# Side-chain swaps in a minibinder against ribonuclease H

The starting design was a 91-residue minibinder, modelled with its third strand running along a strand of its target, ribonuclease H from Hyphomicrobiales. All structures and changes in binding described here were predicted, and none was measured.

Target sequence: MTTNPNPDFATIKAGRHYIIATDGAAISNPGPGGWGYIKQLWDGEQLIQQAPNAARSEELESTNNRMEMTAVIMAIESIREAETPTIIQTDSEYVLKGFTLYLPQWKARGWRSSSGWVKNRELWERLDAACAGKTVHWEKVLAHSGHRSNEMADTLANRAAEGDFQKGRLSIRKKYPDWFFPRP

Starting design: MRMIISVEVTDAGERDGEPLYSIEVDLLVEPDEDNPDIKGNGFYRRFLVPQPKEEAVRILEEILDEMEDDHQGFPEVVKALEDKIAEVKAL

This is the structural model for those sequences.
């Protein structure tokens, strides 16, 4: 497990690193879902790459928790440089606690709880596999805190759930005009 | 369905006599009234630091792999990436 409850982000951020803000949404919860992330590659204070991504869920009825997990899974799977440290930013207590506190216990117990199989087991297995061999650090961000990348990921996820990807991009570009997206 | 397909590699100066390139990729597929049930996605990638030729090729090849791995490899998207990769290799 690469989670560090007290990581030295200043040391990580002094070199080449990813910061990826993630978010997921389900319209009715359960209902149509989408996920989004804002991936940035930095070298110290120099921003090298901006790579937002979003998609609508193939599930007819998804949940907020499943889409939050999917956003993180897709973000980590997108990292091809296993040795480059990555900071995943999420406001999901479910994902953070599930991965950092419960996942080792679930694996050791064969994915069983007192009430049956662990909920969303297939996504937890995929997240665990995605993290294997990578240096992943977790940062809890607060909802409605004004965190720009988290707000952008939220916008992408919600618009993706509705199939309105271009509207999501336009909304971000209007609110954050110094944050370049492709012209419509 | 609605598509935006743009794979741009443009001259961005030089460093120590080596040509550098700016890379911007915009690959969007979304549902519309004629194709309401497609999954769709919005994929964008911009490199803010100019890259040498060999790195530009590697970046585009990585994006192509991502498109094929994520089942987002619409033929038009794959062809645009493959064509740009060949073009950049010939520079």

Backbone hydrogen bonds joined binder Gly42, Tyr44, Arg46 and Leu48 to target Ala54, Pro52, Gln50 and Ile48. On one flank, the binder's second strand and the following loop met the target around Phe165 and Arg169. On the other, its first helix reached target Arg80.

1. The first round tested Pro31Asn, at a binder loop proline that rested against target Gly163. The modelled interaction became much weaker, and the variant could not be placed reliably on the target. Proline restricts the backbone, so the more flexible asparagine may have loosened a useful loop shape.

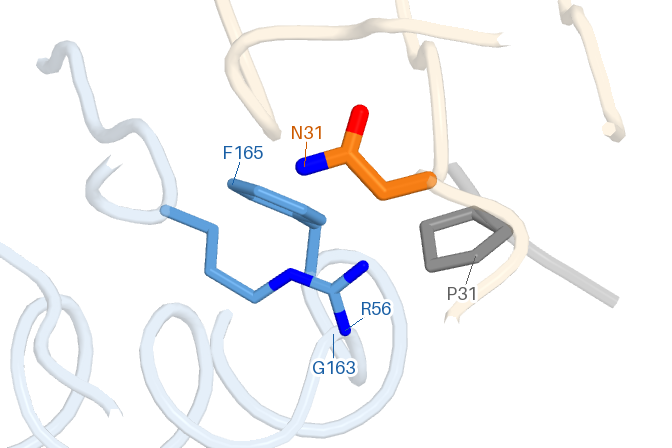
Pro31Asn is overlaid on the earlier pose, with the old side chain gray, the new one orange, and target Arg56, Gly163 and Phe165 blue. Each close-up shows one of several predicted models, with close polar atoms joined by dashes; a bond that most other predictions lack is treated as absent in the text.

2. Arg46Val+Glu62Asp changed a strand residue whose backbone bonded to target Gln50 and a helix residue touching target Arg80. The pair greatly weakened the modelled interaction. No dependable pose remained, and this round could not separate losing the arginine from shortening the acidic side chain.

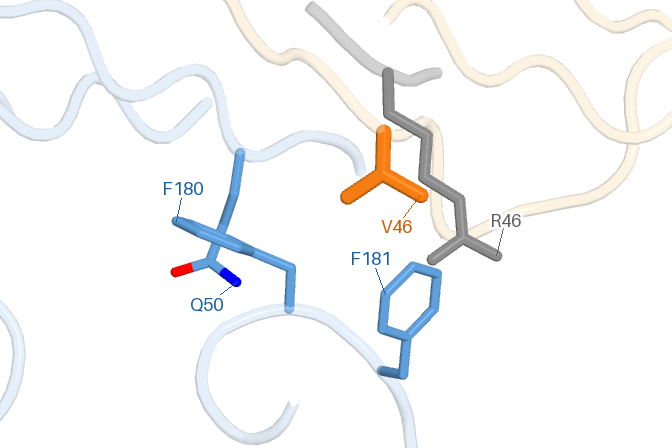
Arg46Val is shown with target Gln50, Phe180 and Phe181.

3. Next came Arg45Met+Asp70Leu. Binder Arg45, on the third strand, hydrogen-bonded to target Gln49, touched Ala51 and lay near the target's positive Lys39, while binder Asp70, on the first helix, grazed target Met74. The modelled interaction was far weaker, with no convincing placement. Both swaps traded charge for hydrophobicity, and either could have been responsible.

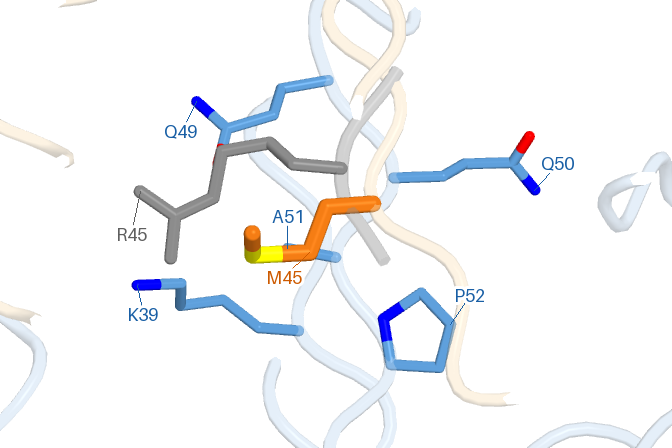
Arg45Met is overlaid on the earlier pose beside target Lys39, Gln49 and Ala51.

4. Asn41Phe+Gly42Tyr altered neighbours on the third strand, where the asparagine touched target Ala55 and the glycine paired with the backbone of target Ala54. The modelled interaction grew much stronger, making this the best design so far. Both contacts survived, and Tyr42 now also lay against target Leu156, Phe165 and Arg169. Elsewhere, binder Ile4 reached target Arg169 and binder Asp26 gained a salt bridge to target Arg173, although binder Pro36 and Ile38 lost their backbone bonds to target Arg56. The tyrosine ring plausibly filled space that glycine had left empty, and both new residues suit a strand, but neither swap was tested alone.

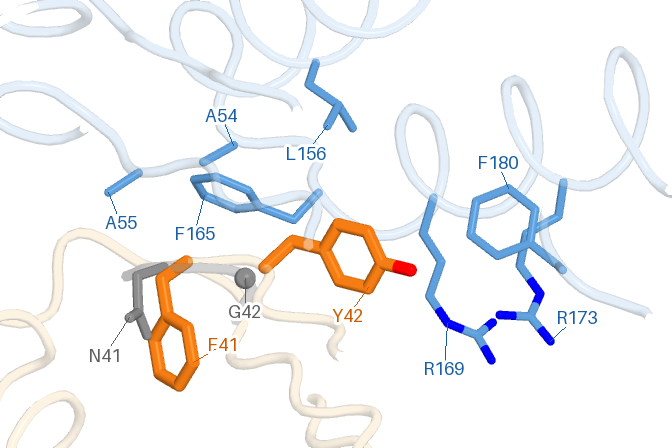
Asn41Phe+Gly42Tyr is shown with target Ala54, Ala55, Leu156, Phe165 and Arg169.

5. With both aromatic residues carried forward, Asp65Pro replaced a helix residue that only brushed target Arg80. The modelled interaction was essentially unchanged, and the swap was not kept. Pro65 made no persistent target contact. Proline often disturbs helices, but this peripheral position apparently tolerated it.

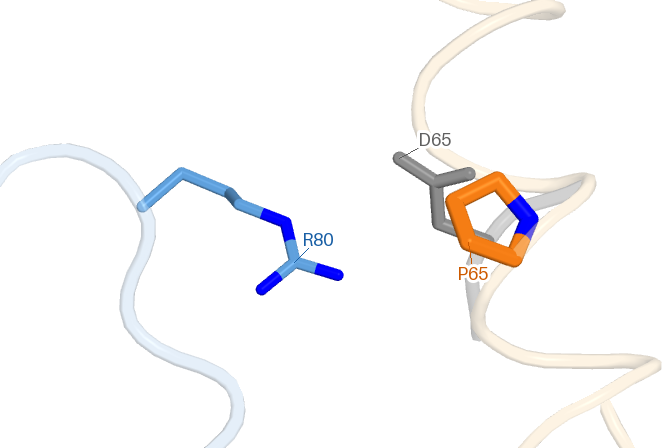
Asp65Pro is shown with target Arg80.

6. In Arg46Met+Val49Phe, the arginine had paired with target Gln50 and touched Pro182, while the loop valine had sat against target Gln46 and Ile48. A much weaker modelled interaction followed, without a trustworthy pose. Phenylalanine may have been too bulky for the valine's place, though its effect was not isolated.

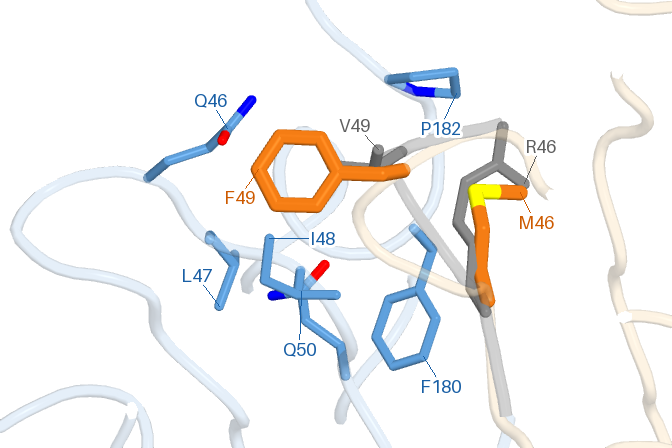
Arg46Met+Val49Phe is overlaid on the earlier pose near target Gln46, Ile48, Gln50 and Pro182.

7. Arg46His changed only that arginine, with its contacts to target Gln50 and Pro182. The modelled interaction held about level, so the best design so far stood. Histidine preserved the backbone bond and leaned on target Phe181 in place of Pro182, suggesting that this position contributed mainly through its backbone.

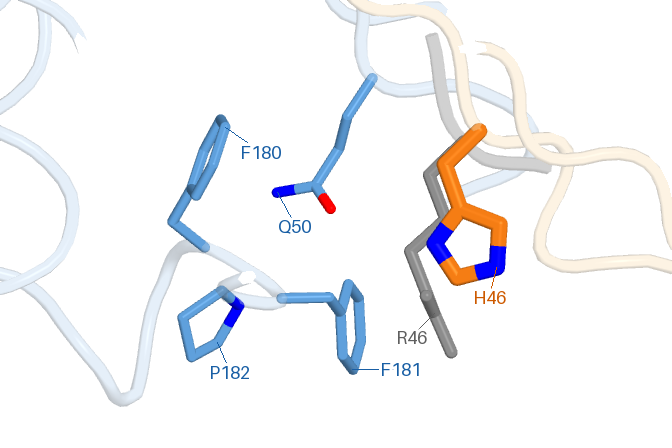
Arg46His is shown with target Gln50, Phe181 and Pro182.

8. Gly40Met+Arg45His replaced a loop glycine, backbone-bonded to target Arg56, and the arginine lying over target Gln49 and Ala51. The modelled interaction weakened sharply, leaving the binder's position uncertain. Glycine permits backbone angles that methionine disfavors, which may have mattered in this loop, but the histidine could also have contributed.

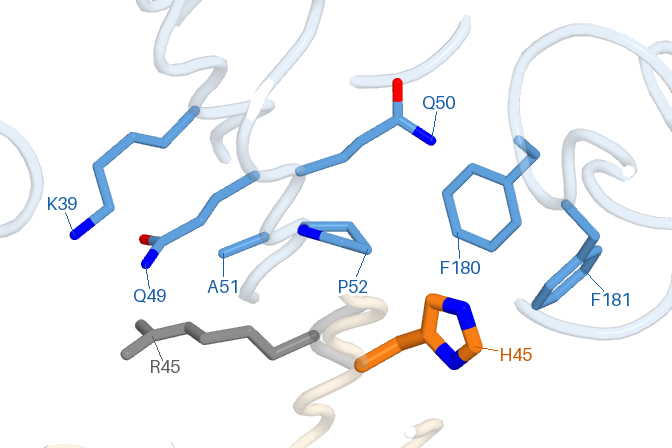
Arg45His is shown with target Lys39, Gln49 and Ala51.

9. Arg45Phe+Glu62Tyr put rings in place of the arginine bonded to target Gln49 and a glutamate now only skimming target Arg80. Little changed in the strength of the modelled interaction, and the pair was set aside. Phe45 touched Gln49 without the hydrogen bond, Tyr62 lay against Arg80, and binder Glu66 gained a hydrogen bond to target Tyr37. These gains, with relief of repulsion from target Lys39, may have offset the lost bond.

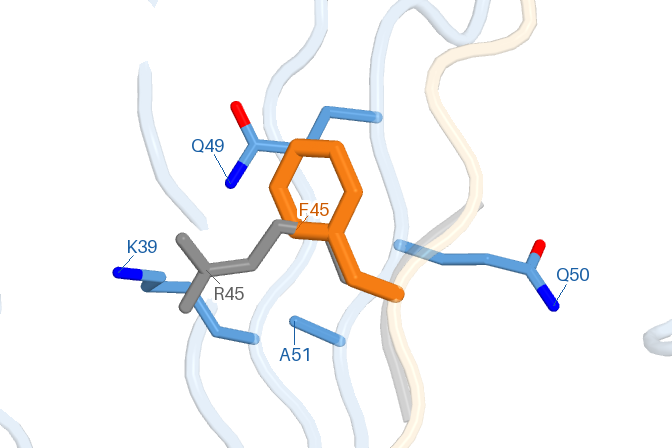
Arg45Phe is shown with target Lys39, Gln49 and Ala51.

10. Asp26Tyr exchanged the second-strand aspartate that formed salt bridges with target Arg169 and Arg173. The result was a far weaker modelled interaction and no reliable complex. Either the missing charge or the ring's bulk could have explained it.

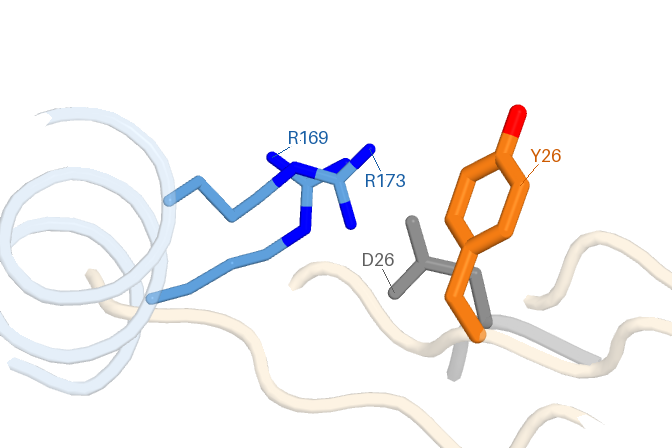
Asp26Tyr is overlaid on the earlier pose beside target Arg169 and Arg173.

11. Asp26Ala put a small side chain in place of the aspartate bridging those same target arginines. Again the modelled interaction became much weaker, with no settled placement. Since small and large neutral residues fared alike, loss of the negative charge was the likelier common cause.

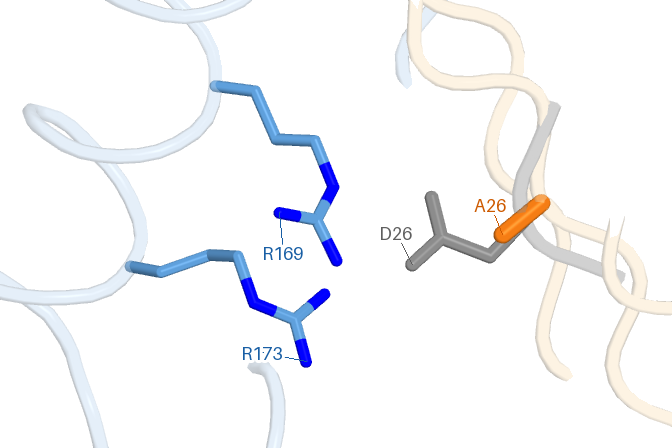
Asp26Ala is overlaid on the earlier pose beside target Arg169 and Arg173.

12. Asp70His changed a first-helix residue that rested on target Met74. The modelled interaction got stronger, and the variant became the best design so far. His70 kept that contact and also touched and hydrogen-bonded to target Glu77, while binder Glu66 gained hydrogen bonds to target Tyr37 and Asn53. A ring able to donate a hydrogen bond probably suited the methionine and neighbouring glutamate better than another negative charge did.

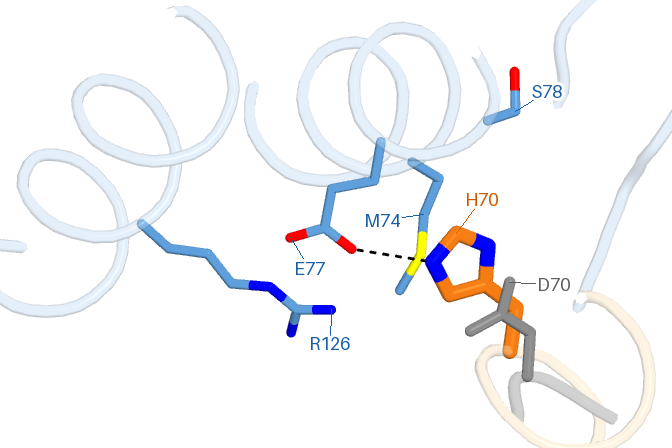
Asp70His is shown with target Met74, Glu77, Ser78 and Arg126.

13. On the design carrying His70, Asp26Glu+Arg46Val lengthened the acid facing target Arg169 and Arg173 and replaced the arginine paired with target Gln50. The modelled interaction stayed about as strong, and neither swap was retained. Glu26 maintained the salt bridges and Val46 the backbone bond, supporting the view that charge mattered more than length at binder position 26. Tolerance of valine also cast suspicion on Glu62Asp in round 2, although the surrounding design had since changed.

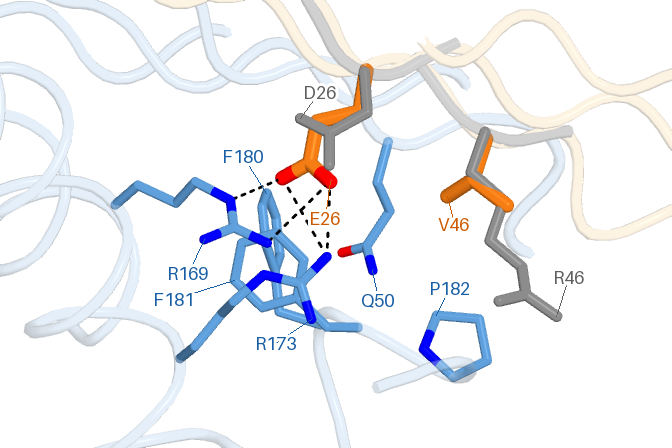
Asp26Glu+Arg46Val is shown with target Gln50, Arg169, Arg173 and Pro182.

14. Leu48Ile altered a binder loop residue that touched target Leu47, Ile48, Gln49, Gln50 and Pro182. It made no appreciable difference to the modelled interaction, and leucine stayed. The new isoleucine touched only target Leu47 and Ile48 but kept the backbone bond to the latter, so leucine's wider reach seemed dispensable.

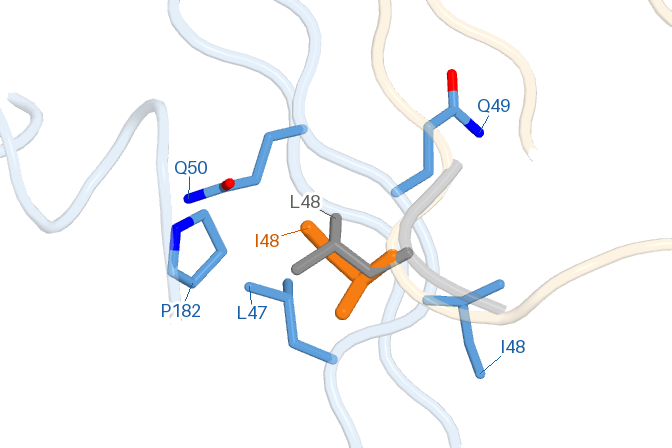
Binder Leu48Ile is shown with target Leu47, Ile48, Gln49, Gln50 and Pro182.

15. Lys39Arg+Arg46Val swapped a binder loop lysine lying against target Glu58, along with the arginine paired with target Gln50. The modelled interaction was about the same, and the pair was not adopted. Arg39 formed a salt bridge with Glu58 and Val46 preserved the strand pairing, while binder Leu48 lost some packing. The new bridge may have added little because water competes for charged groups at a surface.

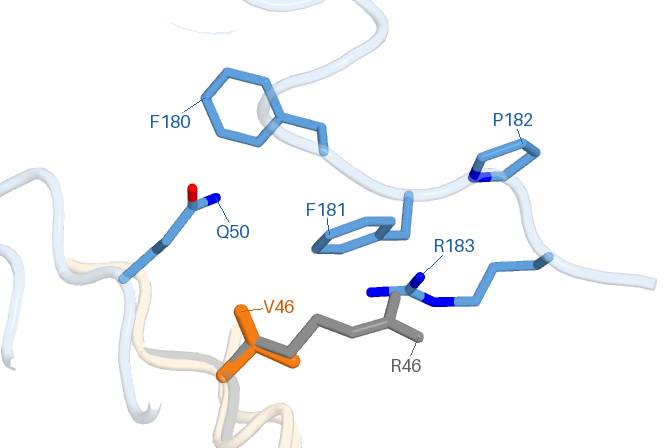
Arg46Val is shown with target Gln50, Phe180, Phe181 and Pro182.

The best design overall came from round 12 and carried Asn41Phe+Gly42Tyr+Asp70His. Its modelled interaction was much stronger than that of the starting design.

Final design: MRMIISVEVTDAGERDGEPLYSIEVDLLVEPDEDNPDIKGFYFYRRFLVPQPKEEAVRILEEILDEMEDHHQGFPEVVKALEDKIAEVKAL

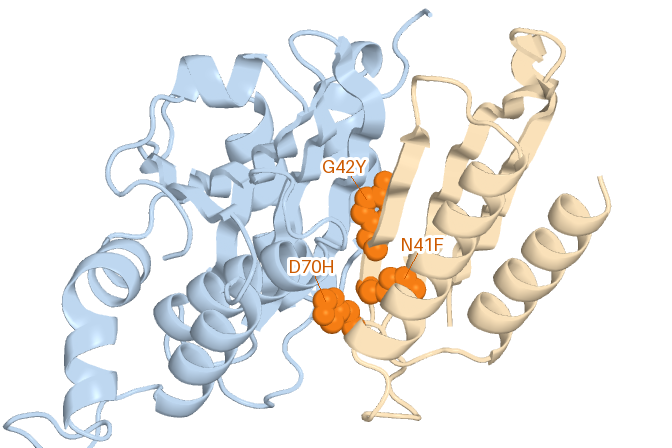
The final complex is shown with the target pale blue, the binder pale orange, and the side chains of Asn41Phe+Gly42Tyr+Asp70His as orange spheres.

Against this target, the predictions favored a binder whose backbone paired with target Ile48 through Arg56, supported by side chains on both flanks. They favored aromatic residues at binder positions 41 and 42, taken together, with the latter reaching target Leu156, Phe165 and Arg169. Binder position 26 called for an acid, aspartate or glutamate, facing target Arg169 and Arg173, and position 70 did better with histidine against target Met74 and Glu77. Binder positions 46 and 48 accepted some variation where their backbone bonds survived.

The clearest things to avoid, by the same predictions, were a neutral residue at binder position 26 and asparagine in place of binder Pro31. Gly40Met, Arg45Met, Arg45His, Arg46Met, Val49Phe, Glu62Asp and Asp70Leu also warranted caution, although each appeared only within a pair that weakened the modelled interaction, so their individual costs remained unknown.